Side-chain swaps in a minibinder against Rho termination protein

The target was Rho termination protein from an unclassified member of the Acidobacteriota, possibly just one domain of it. The binding site was a mostly helical surface rich in lysine, arginine and histidine.

Target sequence: MEWKDLEKMTVLKLREEALKFPEIEGVHGKNKEQLMDELAKSLGIEKPHVHFAEKVVHTKSDLKHKIKELKTERENVLQAHDHKKLHDVRRQVHKLKHEIRKIEAKAAHS

Starting minibinder, 89 residues: PTYEEALESLLEIARKIAEDPSKELIQKARIAINEADDAADEFEEPQSAGDIVKAADDFSHLAGESTDPKEQKRAARNFLKRAEKILNN

Here is the predicted structure of the unmutated complex.
Amino acid sequence: MEWKDLEKMTVLKLREEALKFPEIEGVHGKNKEQLMDELAKSLGIEKPHVHFAEKVVHTKSDLKHKIKELKTERENVLQAHDHKKLHDVRRQVHKLKHEIRKIEAKAAHS
Amino acid sequence: PTYEEALESLLEIARKIAEDPSKELIQKARIAINEADDAADEFEEPQSAGDIVKAADDFSHLAGESTDPKEQKRAARNFLKRAEKILNN
Repeated sequence: MEWKDLEKMTVLKLREEALKFPEIEGVHGKNKEQLMDELAKSLGIEKPHVHFAEKVVHTKSDLKHKIKELKTERENVLQAHDHKKLHDVRRQVHKLKHEIRKIEAKAAHS
Repeated sequence: PTYEEALESLLEIARKIAEDPSKELIQKARIAINEADDAADEFEEPQSAGDIVKAADDFSHLAGESTDPKEQKRAARNFLKRAEKILNN
């Protein structure tokens, strides 16, 4: 069984296979990609080399989503006059923006 | 507002704090910082905009935690110097 065989499976089929392995926890809460990763580890299937550009785009999207959530919290804590939390939330936003720029710099270097 | 408009508003508030700090001005600075950060993201401004916003957050936090007007004025003046350096490269 190869990695591409896992890719062709539905999320339902992947869950059925994952339930056969007791070391895989939270099967019902995992998406297709998470299930494929867990099954590959349990089955000893080598994951193909992930194209660098695709990984970079996915990681940036996750960081941008977290920034959006933090900005909602930032507005809430501003309205609540929780200024220590406001500073903490803003530092987290700044940190995530810095991480995005590091990713972009690495992508440009290739 | 554009990032340039939001930044100018923030700088003007910082100048007022440097001369005569108050809780009301510091709260206005907190609001203006959020607006500048959102404008910088909306218009995809360079890293220098992020550096100014971070410096502004540090200034507003220091000034907001202090009860000493001398410290509040110093925090605002330090922010203004740092922002000018970043803007002039």

The binder's second helix lay against target Lys71, Arg74, Leu78, His83, Leu86, Arg90 and Lys97, and its third helix met His87, Arg90, His94 and Arg101. Each candidate was made from the best design so far, called the parent, and compared with it. All structures and changes in binding described here were computed, and none was measured.

1. With Q27I, predicted affinity fell sharply. Gln27, in the binder's second helix, had only grazed target Leu78, His81 and His83, and isoleucine made no lasting contact. A side chain branched close to the backbone may have fitted poorly here, but such faint contacts did not explain so large a loss.

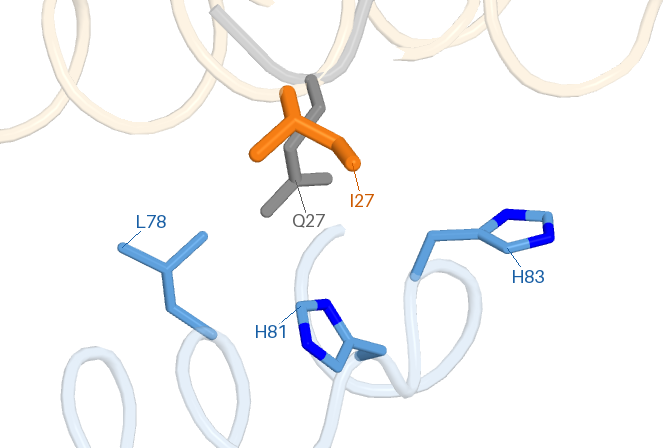
Binder swap Q27I, with the old side chain in gray, the new one in orange and target Leu78, His81 and His83 in blue. Each close-up shows one of several predicted models, with close polar atoms joined by dashes; the description keeps to bonds found in a majority of the models.

2. The D38H candidate was expected to be a much weaker binder. Asp38, in the second helix, had formed salt bridges with target Lys71 and Arg74, whereas histidine only brushed Arg74. Binder Asp37 gained packing against Arg74, which apparently could not make up for removing a negative charge from this basic patch.

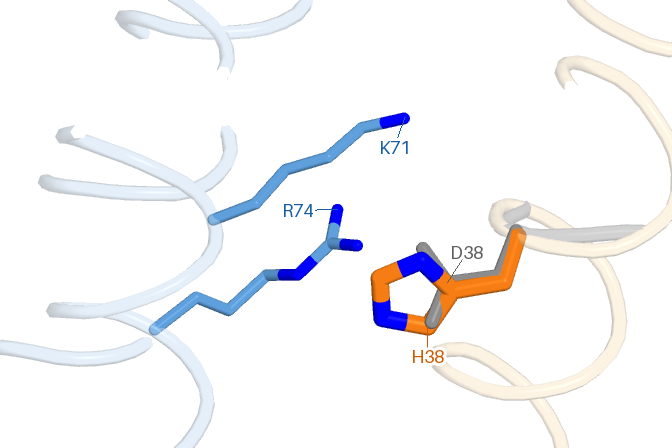
D38H near target Lys71 and Arg74, with the old binder overlaid on the new pose.

3. R30T, I31L and H61T together came out far behind in the prediction. In the parent, Arg30 had rested on target Leu78, His83 and Leu86 and hydrogen-bonded to His83, while binder Ile31 lay on Leu78 and binder His61 on His87. The candidate could not be placed reliably on the target, and no single swap could be blamed.

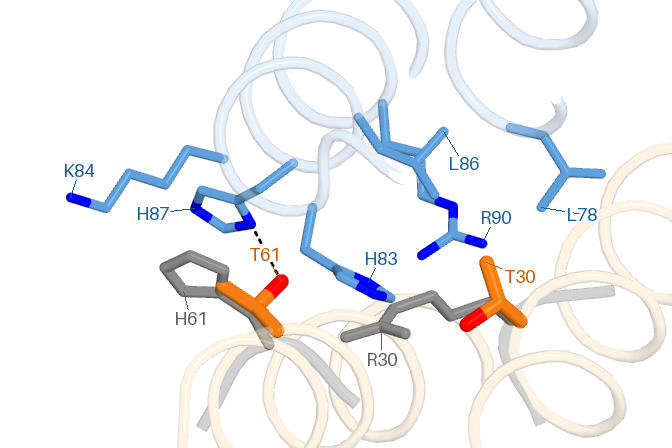
R30T and H61T with target Leu78, His83, Leu86, His87 and Arg90.

4. Combining D38E, P46D and S60Y greatly reduced predicted binding. Binder Asp38 had paired with target Lys71 and Arg74, while Pro46 and Ser60, in the third helix, had skimmed target Arg101 and Arg90, respectively. Glutamate preserved the charge on a longer side chain, but without a dependable model of the complex the cause remained open.

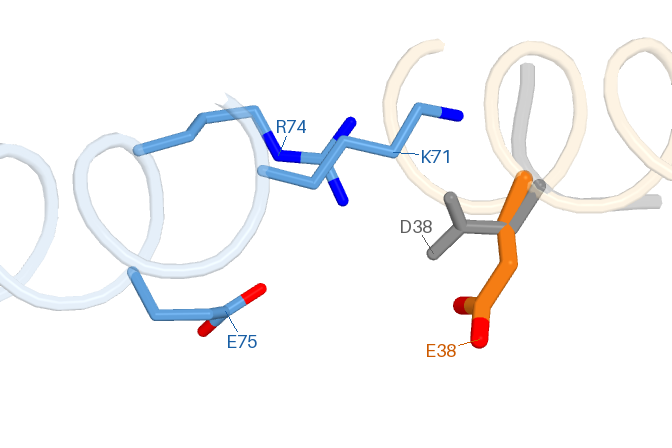
D38E beside target Lys71, Arg74 and Glu75.

5. K54Y improved predicted binding, and this candidate became the parent. Lysine and tyrosine both lay against target His94 from the third helix, and binder Ser60 gained a hydrogen bond to target Arg90. The aromatic ring plausibly offered the histidine a broader surface, and the swap also removed a positive charge facing a basic target.

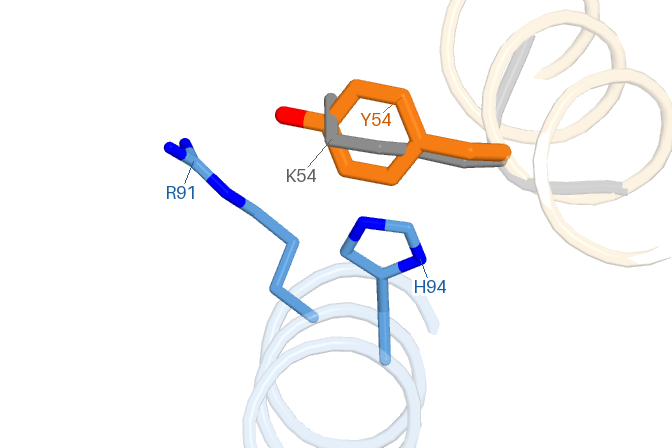
K54Y next to target Arg91 and His94.

6. N34E was expected to reduce affinity severely. Binder Asn34, in the second helix, had hydrogen-bonded to target Arg74 and Arg90. Glutamate formed a salt bridge with Arg74 but gave up Arg90, and binder Ile31 and Ser60 lost their contacts with Leu78 and Arg90, respectively. A short amide linking the arginines seemed to be worth more than an added charge.

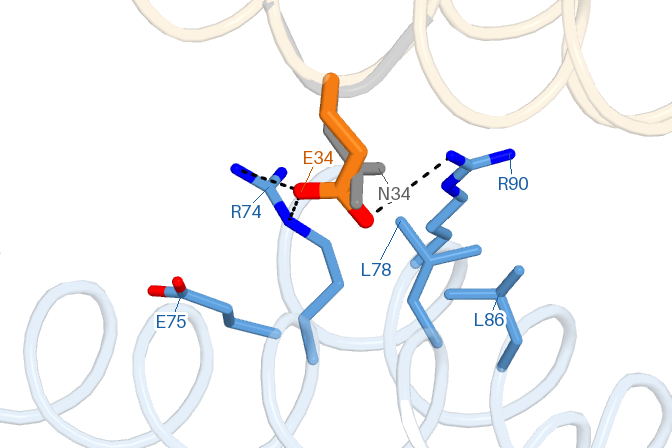
N34E among target Arg74, Glu75, Leu78, Leu86 and Arg90.

7. Q27F left predicted binding essentially unchanged, so the parent was kept. Binder Gln27 had leaned on target His81 in this parent, and phenylalanine reached Leu78 as well. Unlike isoleucine earlier, the ring stayed in touch with the target, although its extra packing brought no clear benefit.

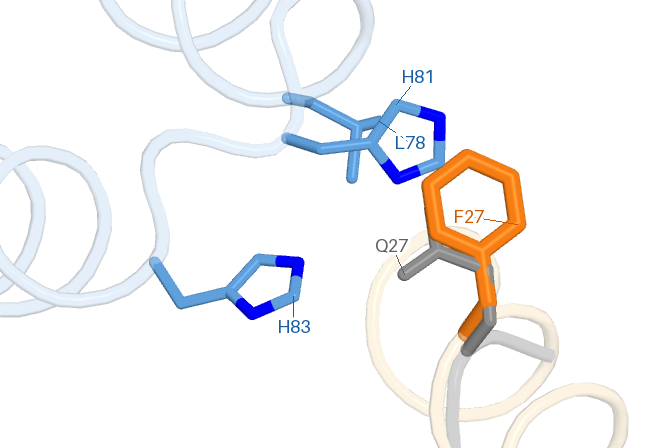
Q27F alongside target Leu78, His81 and His83.

8. The candidate carrying R30M, G50S and D58V came out behind in the prediction. Met30 stayed against target His83 and Leu86 but lacked arginine's Leu78 packing and hydrogen bond to His83. Val58 lost a faint contact with target His87. New hydrogen bonds, from binder Ser50 to target Arg101 and binder Gln27 to the Leu78 backbone, apparently did not compensate, though the swaps' effects could not be separated.

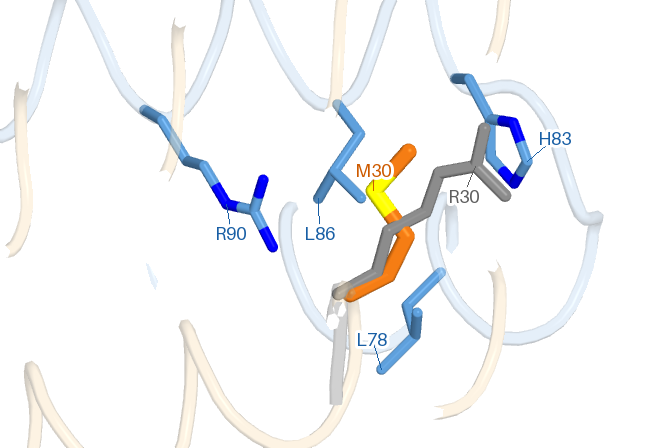
R30M with target Leu78, His83, Leu86 and Arg90.

9. Predicted affinity fell with Y54H. Binder His54 still sat against target His94, so the contacts alone did not account for the difference. The smaller, more polar ring may have covered that surface less well than tyrosine.

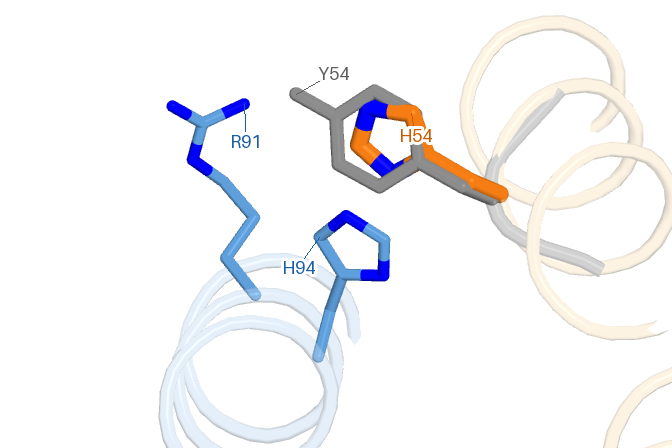
Y54H near target Arg91 and His94.

10. Y54N was also expected to give a weaker binder. Asparagine likewise preserved the contact with target His94. Since lysine, histidine and asparagine all reached that residue yet trailed tyrosine, the size and flat face of the tyrosine ring probably mattered, beyond simply removing lysine's charge.

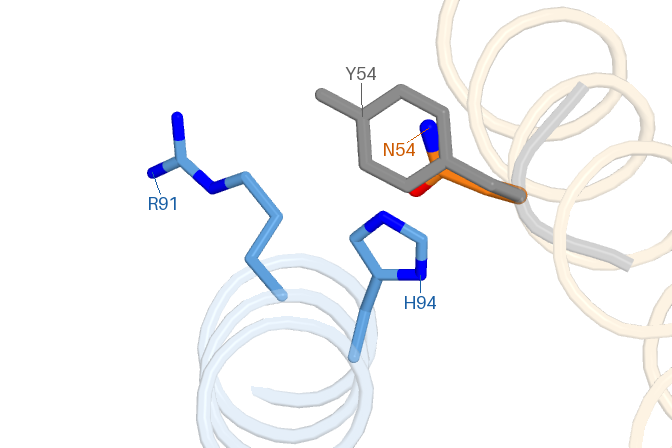
Y54N beside target Arg91 and His94.

11. D37Y caused a steep fall in predicted affinity. From the second helix, Asp37 had formed salt bridges with target Arg74 and Lys97. The tyrosine candidate had no trustworthy placement, so its contacts were unknown. A bulky neutral ring was presumably a poor substitute for a small acid between positive charges.

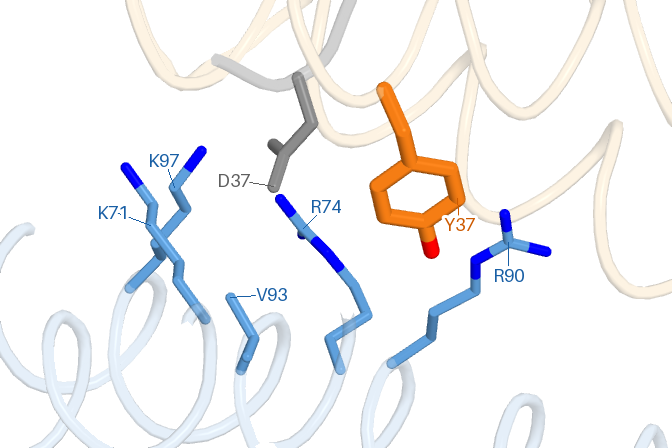
D37Y among target Lys71, Arg74, Arg90, Val93 and Lys97.

12. Predicted binding was reduced by G50R. Gly50, in the third helix, had made only glancing contact with target His94. The new arginine lay against target Arg101, bringing positive charges close together, and their repulsion likely outweighed the added packing.

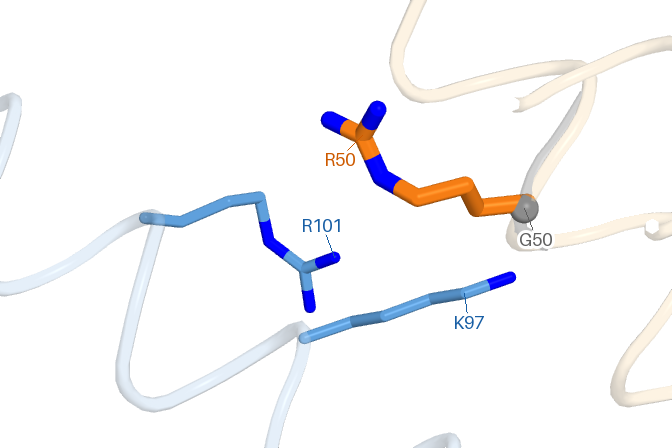
G50R near target Lys97 and Arg101, with the old binder superimposed on the new pose.

13. Q27L, Q47M and D57N jointly came out far behind in the prediction. Leu27 left target His81 and only grazed Leu78. Met47 spread over target Lys97, His98 and Arg101 but lost glutamine's hydrogen bond to Arg101. Asn57, in the third helix, made a hydrogen bond to target Arg90 where aspartate had made a salt bridge. Binder Ile31 also lost its Leu78 packing, and Ser60 its bond to Arg90. The missing charge was a plausible contributor, but was not tested alone.

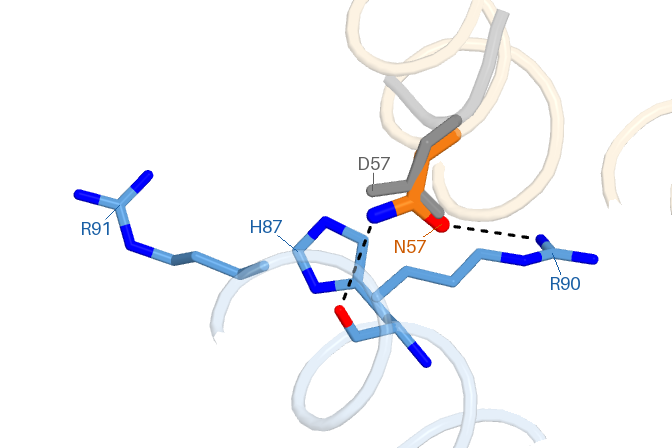
D57N with target His87, Arg90 and Arg91.

14. With R30Q, predicted affinity rose, and the swap joined Tyr54 in a new parent. Glutamine retained the packing on target Leu78, His83 and Leu86, the hydrogen bond to His83 and the backbone hydrogen bond to Arg90, and added a side-chain bond to Arg90. Binder Gln27 gained hydrogen bonds to target His81 and the Leu78 backbone, while binder Asp57 settled against His87. A neutral amide could accept a hydrogen bond from Arg90, which another arginine would tend to repel, and this probably helped.

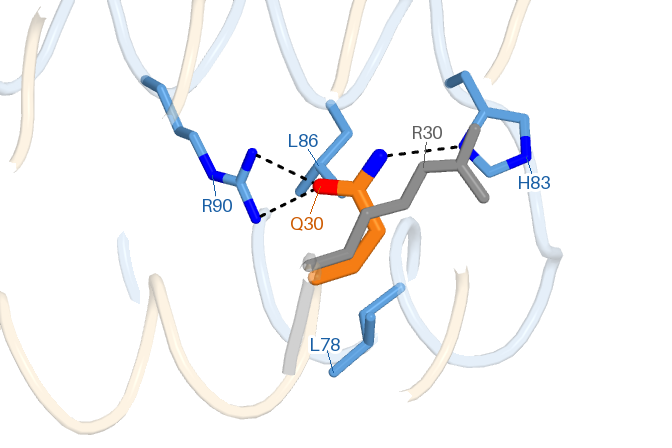
R30Q among target Leu78, His83, Leu86 and Arg90.

15. Q27F, Q30L and I33V made a candidate expected to be a far weaker binder. Packing at these positions largely survived, including that of Val33 on target Arg90. However, Phe27 lacked the hydrogen bonds to target Leu78 and His81, and Leu30 lacked the side-chain bonds to His83 and Arg90. Binder Asp57 also lost its His87 packing, and binder Glu65 its bond to the target Lys84 backbone. The shared loss of polar contacts may have been responsible.

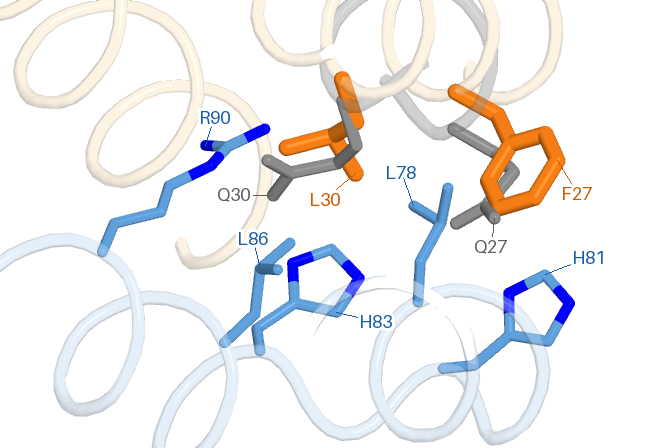
Q30L and Q27F with target Leu78, His81, His83, Leu86 and Arg90.

16. I31L, D41R and Y54D together sharply reduced predicted binding. Leu31 still met target Leu78. Binder Asp41 had formed salt bridges with target Lys71 and Lys97, but arginine found no stable partner. Asp54 scarcely reached target His94, where tyrosine had covered it and Arg91. Binder Asn34, Gln47 and Asp57 also lost polar links to Arg74, Arg101 and Arg91, respectively. Charge reversal and removal of the ring could each have contributed.

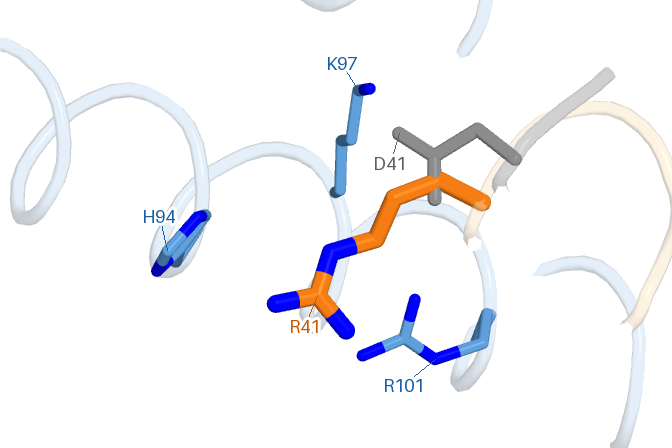
D41R near target His94, Lys97 and Arg101, with the old binder overlaid on the new pose.

17. E45D came out about level in the prediction and was not adopted. Neither acid made a persistent target contact from this binder loop. Elsewhere, binder Asp37 gained a backbone hydrogen bond to target Lys97, and binder Glu65 exchanged its Lys84 bond for packing on His83. Binder Gln30 lost its His83 packing and Asp41 its salt bridge to Lys71. These shifts appeared to balance out.

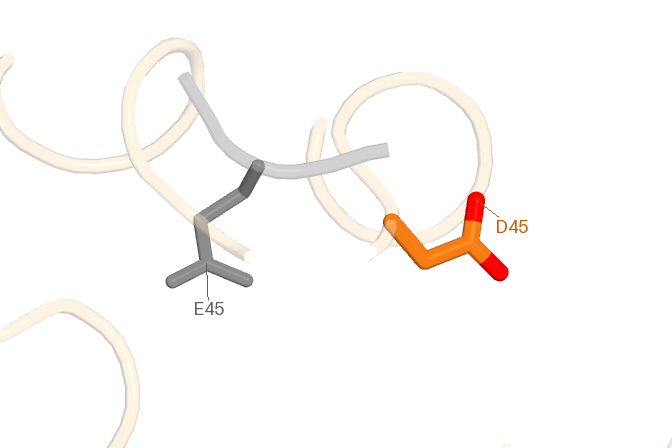
E45D, with the old binder superimposed on the new pose and no target residue near enough to draw.

18. Q30L alone was expected to reduce affinity greatly. Leucine kept the packing on target Leu78, His83 and Leu86 and the backbone bond to Arg90, but its side chain could not hydrogen-bond to His83 or Arg90. Binder Gln27 and Glu65 also lost their bonds to the target backbone. This suggested that position 30 needed a polar tip despite its leucine neighbours, and that Q30L could have accounted for much of the loss in candidate 15.

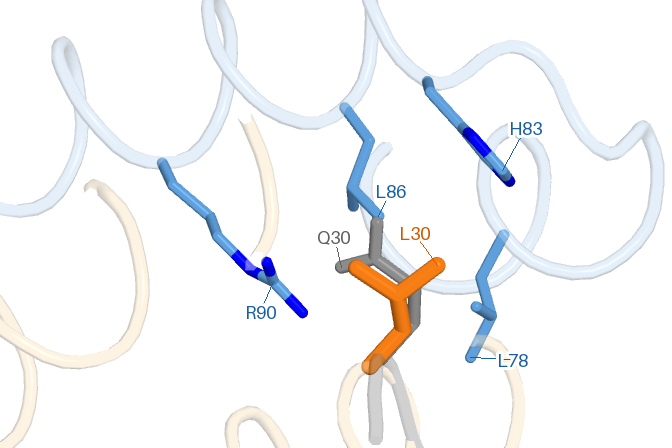
Q30L beside target Leu78, His83, Leu86 and Arg90.

19. Q27F, Q30N and E45D together came out ahead in the prediction, and all were kept. Phe27 gave up glutamine's hydrogen bonds and lay across target Leu78 and His81. The shorter Asn30 released target His83 but retained Leu78, Leu86 and its side-chain and backbone bonds to Arg90. Asp45 stayed clear of the target. Binder Asp37, Asp41 and Glu65 changed contacts as in candidate 17, and Ile31 left Leu78. Q27F and E45D had each been neutral alone, but Q30N was never isolated, so the gain could be assigned only to the combination.

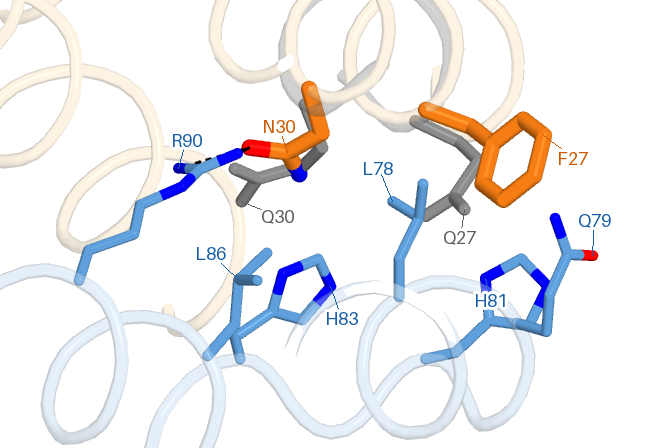
Q30N and Q27F with target Leu78, Gln79, His81, His83, Leu86 and Arg90.

Candidate 19 was the best overall, differing from the start by Q27F, R30N, E45D and K54Y. Its interface was modelled with confidence, and it was expected to be a much stronger binder than the starting design.

Final sequence: PTYEEALESLLEIARKIAEDPSKELIFKANIAINEADDAADEFEDPQSAGDIVYAADDFSHLAGESTDPKEQKRAARNFLKRAEKILNN

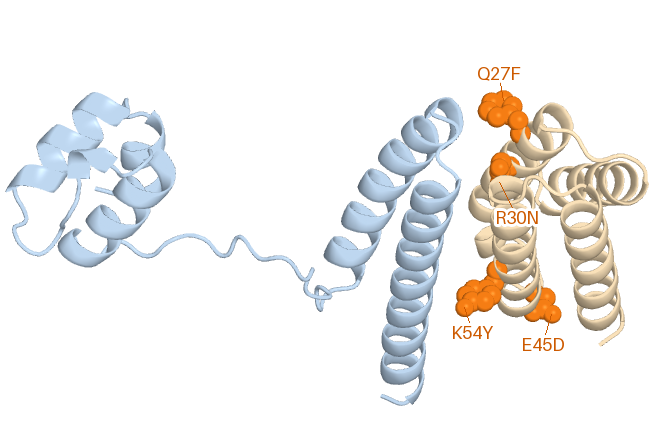
The final complex, with the target in pale blue, the binder in pale orange and side chains that differ from the start as orange spheres.

Overall, the predictions favored a binder that met this basic surface with well-placed acids. Binder Asp37, Asp38 and Asp41 faced target Lys71, Arg74, Lys97 and Arg101, and binder Asp57 paired with Arg90. Single swaps supported the importance of Asp37 and Asp38, while the evidence for Asp41 and Asp57 came from combinations. Neutral amides able to hydrogen-bond to target Arg90 were preferred at binder positions 30 and 34. Tyrosine was the best residue tried at position 54, against target Arg91 and His94, and position 27 accommodated glutamine or phenylalanine beside target Leu78 and His81.

The predictions disfavored rings in place of binder Asp37 or Asp38, arginine at position 50, smaller residues at 54, isoleucine at 27 and leucine at 30. Even negative charge had to fit its position, since glutamate at 34 gained a salt bridge yet sharply lowered predicted affinity.